Engineer: An aspartate on one of the target's helices is hydrogen-bonded by several binder residues at once, in a site otherwise rich in nonpolar side chains. The target is Avd, a diversity-generating retroelement protein from a Candidatus Brocadiia bacterium: MSEDLPVLNAWSDFLDWFFDTLDRFPKKVRFTLTTRLLNLSLDVLEDLIDAKYTSKQEKVLLLNAANRKIEKLRVLSRLCLKKQIFQPRDYERMAKELQFAGAQVGGWLKEAKQKI

The starting nanobody, numbered sequentially along its chain, is: QVQLQESGGGLVQAGGSLRLSCAASGGTFSKYHMGWFRQAPGKEREFVAASTGSGSFTYYADSVRGRFTISRDNAKNTVYLEMNSLKPEDTAVYYCAAAEAGFLLSLLRGGGDFWGQGTQVTVSS

This is the structural model for those sequences.
């Protein structure tokens, strides 16, 4: 399967679930943790969209930025588990999906470097 | 709690065709991405094909692209795998898998939430 096609579709699929999940976060974290998670997740979407339409070297930079943001989401989701904001099942599913998303972006990044 | 049951496996000659079915019960079927995996003896289970919950997107392993077709009928809660131009290397136990919407990559990478018991496909040379 193409490395770049599944990741954009998969990220959009993940965001549907993630936005519903964030909407259920406690009000006490609305302007801190919830806002940060929301912005990171949207920034990843924007990076992936931009990477699709940019030049080879810019594409590499955008994909690296997306991967770093995915890792930030993984770390922050672990904090959400520690603070009992995430149910353990939701955390486990999210952590696995994010790991696979990072791997898929990494594959796209490898392909993009070959075309430079 | 989604339960998956595969059917349609059997013995077929190389070059032949076979259609697998996977019936799902429990949950809202259209909210699940569905996939097919296979495992030959002594080998790791590998991805074959997947269809998103709406059926709008399908994904195929390179080894089956152009020969296999995944489809789904959300009214019947069933996903299908039509296998054409079968080769002896297609011999395996075929498993149906499901992942909830939001977890497409988990499905594609072999991390489905629910699994069927499998159906044997044997392709003779």
């Amino acid at each position: 399967m193409s490395e770049d096609l599944p990741v954009l579709n998969a990220w959009s699929d993940f965001l549907d679930w993630f936005f519903d999940t964030l909407d259920r976060f406690p009000k006490k974290v609305r302007f801190t943790l919830t806002t940060r998670l929301l912005n990171l997740s949207l920034d990843v979407l924007e990076d992936l969209i931009d990477a699709k339409y940019t030049s080879k070297q810019e594409k590499v930079l955008l994909l690296n930025a997306a991967n770093r943001k995915i890792e930030k989401l993984r770390v922050l989701s672990r904090l959400c588990l520690k603070k009992q904001i995430f149910q353990p099942r939701d955390y486990e599913r999210m952590a696995k999906e994010l790991q696979f998303a990072g791997a898929q972006v990494g594959g796209w990044l490898k392909e993009a470097k070959q075309k430079i | 709690q989604v339960q998956l049951q595969e059917s349609g496996g059997g013995l077929v000659q190389a070059g032949g065709s076979l259609r697998l079915s996977c019936a799902a019960s429990g949950g809202t079927f259209s909210k699940y991405h569905m996939g097919w995996f296979r495992q030959a003896p002594g080998k790791e289970r590998e991805f074959v094909a997947a269809s998103t919950g709406s059926g709008s997107f399908t994904y195929y392993a390179d080894s089956v692209r152009g020969r296999f077709t995944i489809s789904r009928d959300n009214a019947k809660n069933t996903v299908y795998l039509e296998m054409n131009s079968l080769k002896p290397e297609d011999t395996a136990v075929y498993y149906c898998a499901a992942a909830e919407a939001g977890f497409l990559l988990s499905l594609l990478r072999g991390g489905g939430d629910f699994w069927g018991q499998g159906t044997q496909v044997t392709v003779s040379s």

How does it sit?

Analyst: Every structure and binding outcome here comes from prediction, with nothing measured. The nanobody's CDR3 lies across Avd's helices, its backbone bonding to that aspartate, D13, and to Avd's E97. CDR2 reaches Avd's P6 and N9.

Engineer: The binder's R109, in CDR3, rests on Avd's F100 and hydrogen-bonds to its Q104. What does R109->S do?

Analyst: Computed binding goes up, making this the running best. Serine keeps the F100 contact without the hydrogen bond, which perhaps does not repay the cost of pinning down a long, flexible arginine.

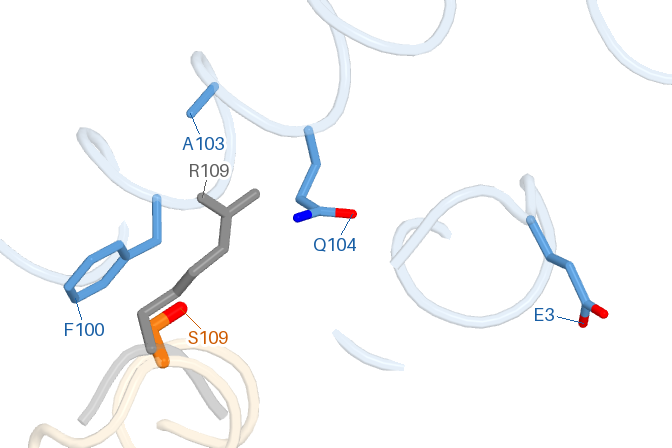
R109->S beside Avd's F100 and Q104, with the old side chain gray, the new one orange and target residues blue. In every panel, a dashed line is a polar contact in that particular model; the text goes by what most predictions agree on, which may be fewer bonds.

Engineer: CDR3's F103 packs against Avd's W17, R93 and E97, with a backbone bond to D13. What about F103->L?

Analyst: The variant ranks far lower and has no reliable pose. Leucine probably cannot replace the ring's broad, flat surface.

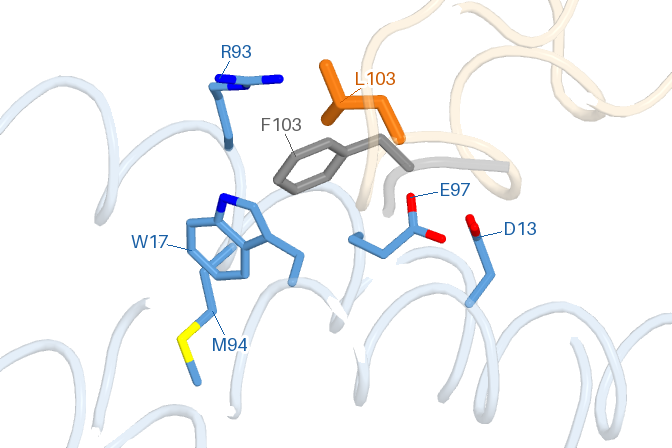
F103->L overlaid on the earlier pose, near Avd's W17, R93 and E97.

Engineer: Next door, the binder's L104 touches Avd's A10, and its backbone bonds to D13 and E97. And L104->F?

Analyst: Predicted binding is sharply reduced, with no trustworthy placement. A rigid ring may be too bulky where the backbone approaches both acids.

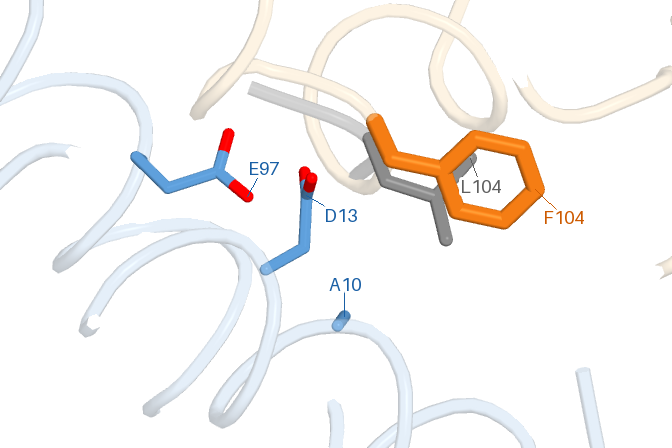
L104->F overlaid on the earlier pose, near Avd's A10, D13 and E97.

Engineer: CDR3's L105 contacts Avd's A10, E97, F100, A101 and Q104, with a backbone bond to E97. How does L105->F fare?

Analyst: It is predicted to improve binding and is carried forward. The ring keeps those contacts and adds Avd's V7 and W11, apparently filling a nonpolar pocket between the helices more fully. The binder's D62 and G111 also gain hydrogen bonds, to Avd's M1 and K96 respectively.

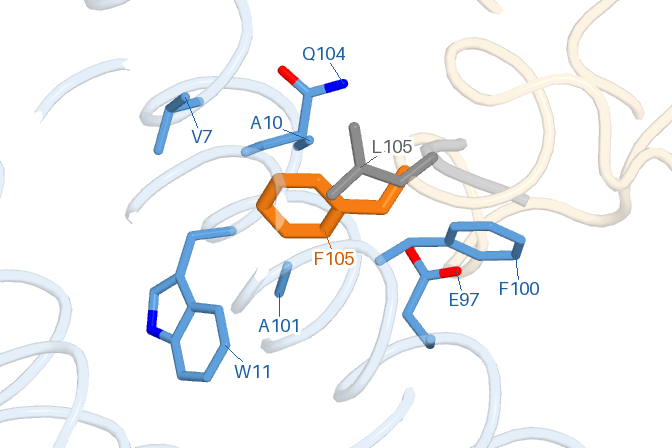
L105->F among Avd's V7, A10, W11 and F100.

Engineer: With the binder's F105 now reaching Avd's V7 and W11, what happens with F105->W?

Analyst: Computed binding goes down steeply. Tryptophan keeps most contacts but loses W11, and the binder's D62 lets go of Avd's M1. The double ring seems to fit the pocket poorly.

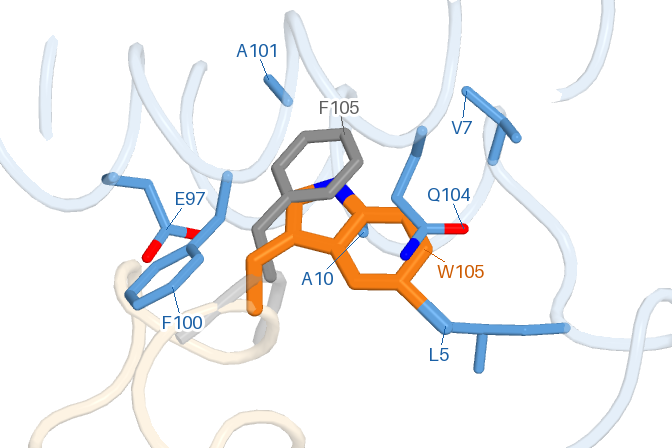
F105->W among Avd's V7, A10 and F100.

Engineer: Back at the binder's F103, against Avd's W17, R93 and E97, what about F103->Y?

Analyst: That is predicted to be very harmful, and the pose becomes uncertain. Only a hydroxyl is added, so I suspect it lacks room or a bonding partner.

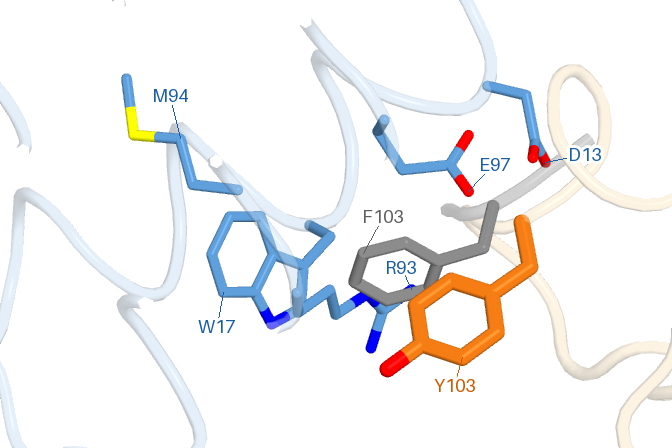
F103->Y near Avd's W17, R93 and M94.

Engineer: Take Y59->F/G102->K/L104->R. CDR2's Y59 touches Avd's P6 and bonds to N9. The binder's G102 and L104 both make backbone bonds to Avd's D13, and L104 also contacts A10 and E97.

Analyst: Together they rank far lower, without a dependable pose. Two long, charged side chains might crowd the loop despite the nearby acids, but no single edit can be blamed.

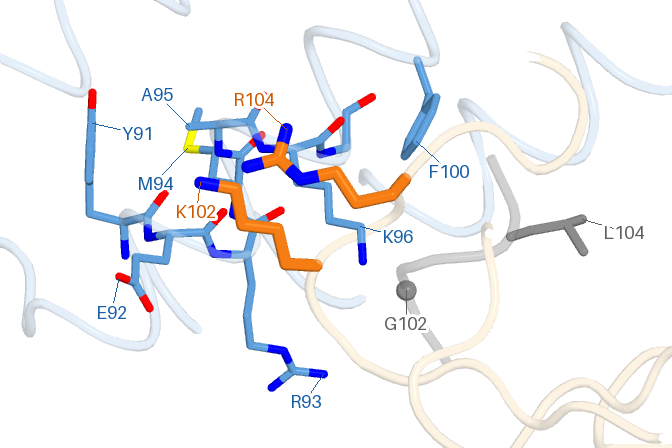
G102->K and L104->R overlaid on the earlier pose, with Avd's R93, K96, E97 and F100.

Engineer: The binder's F103 still lies on Avd's W17, R93 and E97. How does F103->L do now that the binder carries F105?

Analyst: Again, predicted binding is greatly reduced. This time a pose emerges: leucine keeps Avd's D13, R93 and E97 but misses W17, and the binder's A101 gains a backbone bond to R93. That suggests reaching W17 is an important job of the ring.

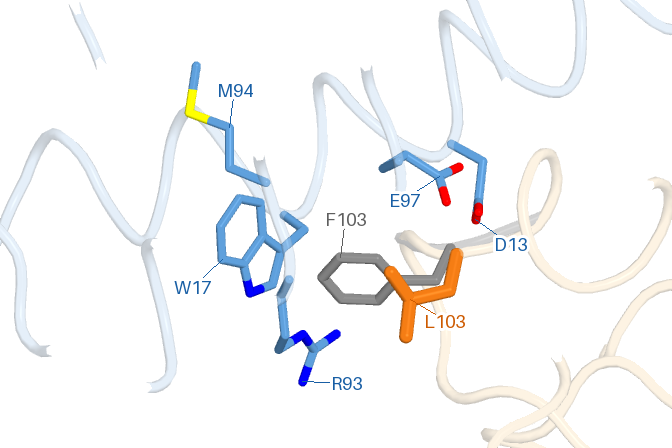
F103->L with Avd's D13, W17, R93 and E97.

Engineer: Consider Y59->H/L108->F/G111->D. The binder's Y59 contacts Avd's P6 and N9. In CDR3, L108 only grazes P6, and G111 has a backbone bond to Avd's K96.

Analyst: The combination is predicted to be helpful and becomes the running best. Histidine keeps P6 but drops the N9 bond. F108 covers Avd's P6 and A10, D111 forms a salt bridge with K96 and touches Avd's F100, and the binder's F57 picks up P6. Extra packing and charge pairing are both plausible causes, though their shares are unknown.

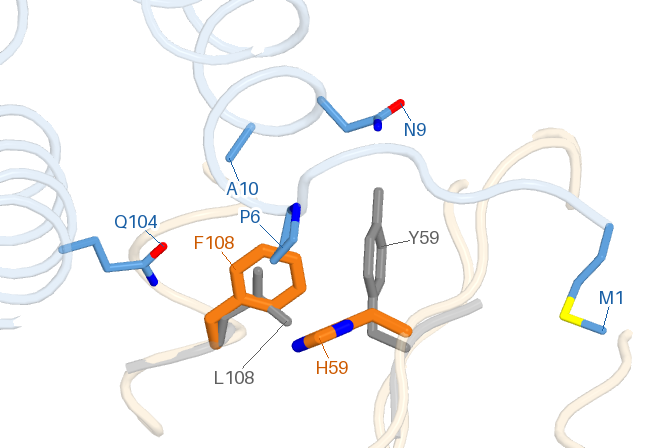
Y59->H and L108->F near Avd's P6, N9 and A10.

Engineer: The binder's F105 remains in the pocket by Avd's V7, A10 and W11. What does F105->Y give?

Analyst: A large fall in computed binding. Tyrosine retains only Avd's E97 and F100, probably because its hydroxyl is unwelcome in the nonpolar interior.

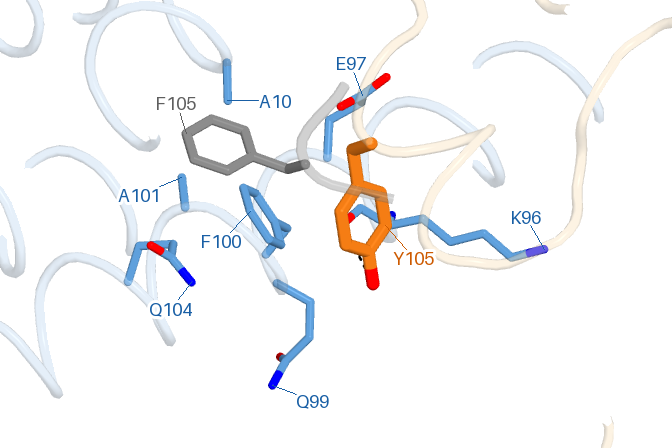
F105->Y with Avd's A10, E97 and F100.

Engineer: CDR3's S106 bonds to Avd's E97 through both backbone and side chain, and touches its F100. And S106->T?

Analyst: It is predicted to impair binding badly, leaving no convincing pose. The hydroxyl survives, but the added methyl may prevent it from lining up with E97.

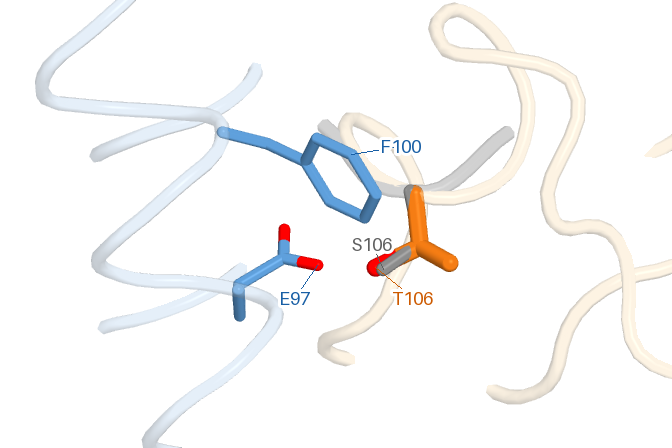
S106->T overlaid on the earlier pose, beside Avd's E97 and F100.

Engineer: The binder's G102 contributes a backbone bond to Avd's D13. What about G102->Q alone?

Analyst: The variant ranks much lower, and its placement is unresolved. The loop may need glycine's small size or backbone freedom here, which would also fit the variant containing lysine.

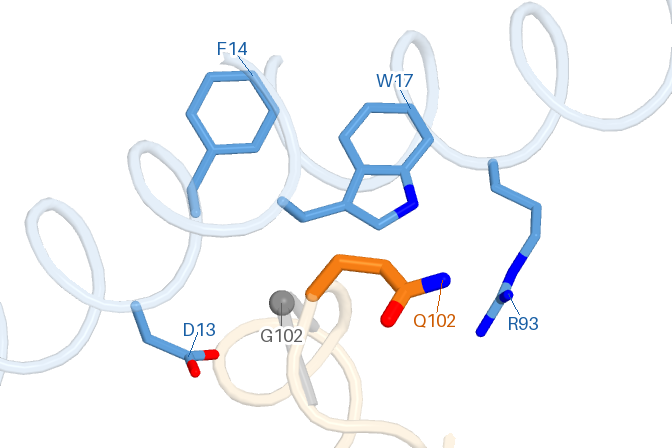
G102->Q overlaid on the earlier pose, near Avd's D13, F14, W17 and R93.

Engineer: The binder's S109 touches only Avd's F100. How does S109->G compare?

Analyst: Computed binding drops a long way, with no settled pose. Removing the side chain may cost that contact and loosen the loop.

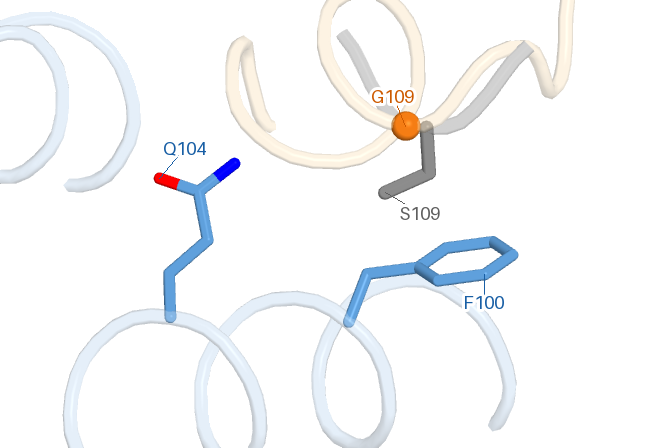
S109->G overlaid on the earlier pose, beside Avd's F100 and Q104.

Engineer: Now take H59->Y/F105->L/S106->G. The binder's H59 rests on Avd's P6, F105 fills the pocket by V7 and W11, and S106 bonds twice to Avd's E97.

Analyst: Predicted binding is heavily reduced. Tyrosine regains the N9 bond, but leucine misses V7 and W11, and glycine keeps only the backbone bond to E97. The binder's F57 and F108 also lose Avd's P6 and A10 respectively. The losses presumably outweigh the gain, though the edits cannot be separated.

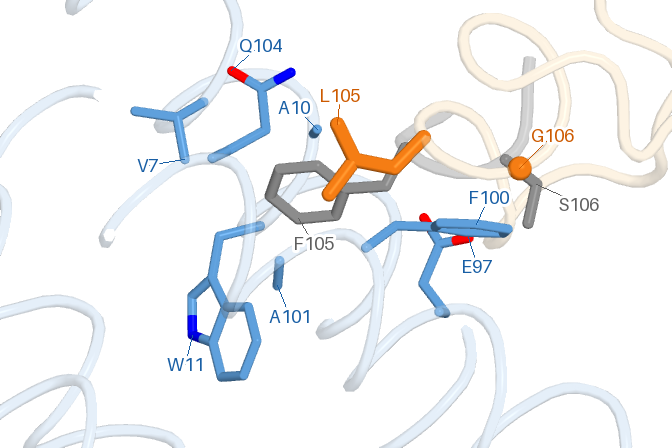
F105->L and S106->G with Avd's V7, W11, E97 and F100.

Engineer: CDR2's F57 lies against Avd's P6 and N9. What follows from F57->L?

Analyst: It ranks far below the running best. Leucine makes no lasting contact and the nanobody shifts position, so the ring may help fix its orientation.

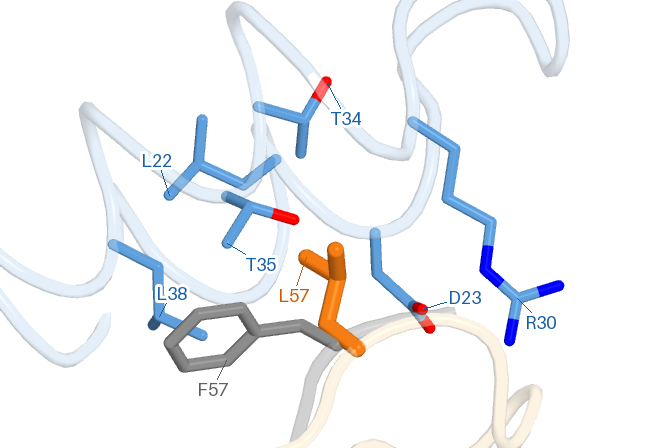
F57->L with the old binder overlaid on the new pose, showing Avd's L22, D23, R30 and T34.

Engineer: Returning to the binder's S109, on Avd's F100, what about S109->D?

Analyst: The edit is predicted to be very harmful, and no credible pose appears. A negative charge may sit poorly against that aromatic face.

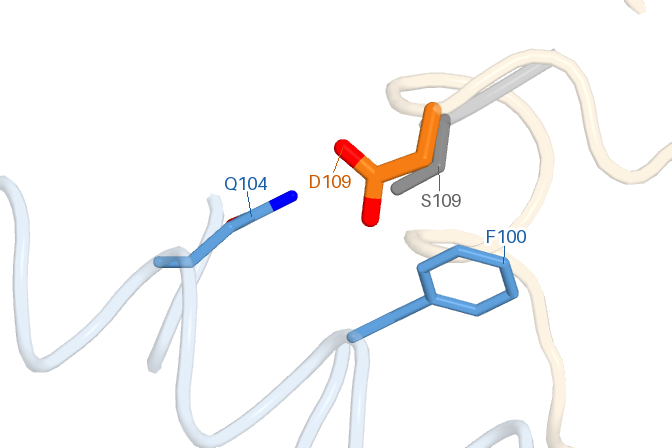
S109->D overlaid on the earlier pose, beside Avd's F100 and Q104.

Engineer: The binder's H59 has just its contact with Avd's P6. And H59->D?

Analyst: Computed binding goes far down, with the pose in doubt. Histidine and tyrosine both offer proline a ring to pack against, which a short, charged aspartate likely cannot imitate.

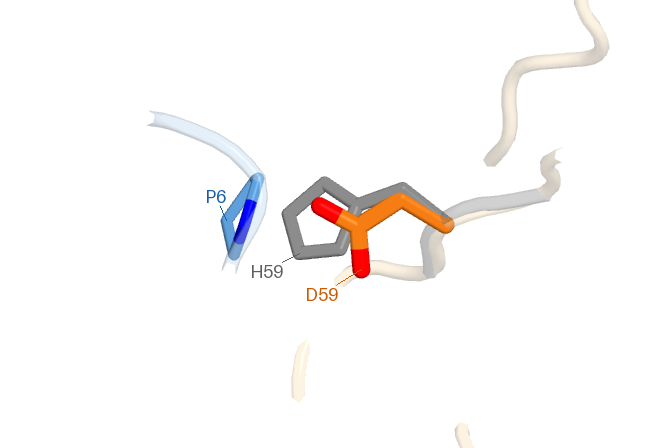
H59->D overlaid on the earlier pose, beside Avd's P6.

Engineer: What if the binder's S109, still against Avd's F100, takes the edit S109->W?

Analyst: Predicted binding is much reduced. Tryptophan keeps F100 and adds Avd's A103, so the contacts do not explain the drop. Across the variants here, a small, uncharged side chain seems to suit best.

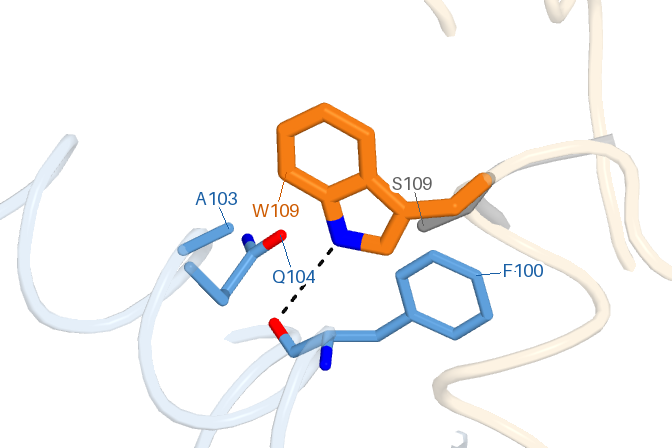
S109->W with Avd's F100, A103 and Q104.

Engineer: Which design comes out best overall?

Analyst: The one carrying Y59->H/L105->F/L108->F/R109->S/G111->D, which ranks far above the start and has a confidently predicted interface. Its sequence is: QVQLQESGGGLVQAGGSLRLSCAASGGTFSKYHMGWFRQAPGKEREFVAASTGSGSFTHYADSVRGRFTISRDNAKNTVYLEMNSLKPEDTAVYYCAAAEAGFLFSLFSGDGDFWGQGTQVTVSS

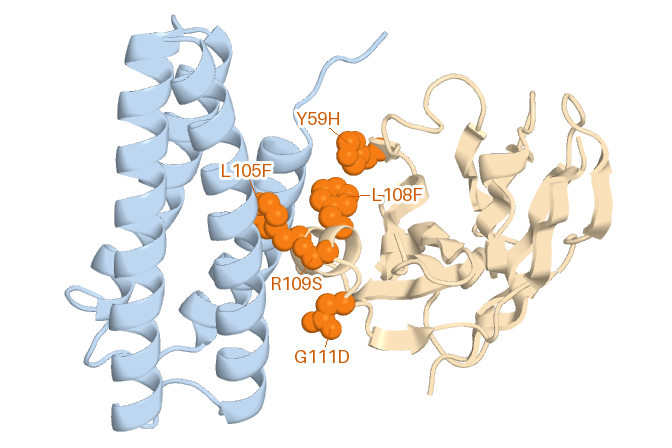
The final complex, with Avd pale blue, the nanobody pale orange and side chains that differ from the start as orange spheres.

Engineer: So what does this target want from a binder?

Analyst: The predictions favor a CDR3 whose backbone bonds to Avd's D13 and E97, with glycine at binder position 102, leucine at 104 and serine at 106. They favor phenylalanine at binder positions 103 and 105, one against Avd's W17 and the other in the pocket by V7 and W11. Leucine or tyrosine at either ranks lower, as does tryptophan at 105.

Around Avd's P6, they favor rings at binder positions 57 and 59, and beside Avd's F100, a serine at 109. The binder's F108 and D111 fit the best design, though their support comes only from a combined variant. At the edge, the binder's H33 bonds to Avd's D13, and its E100 and D113 pair with Avd's R93, all untested by edits.

The changes to avoid are extra bulk at binder positions 102, 104 and 106, hydroxyls on the two central rings, aspartate at 59, and charge, bulk or glycine at 109.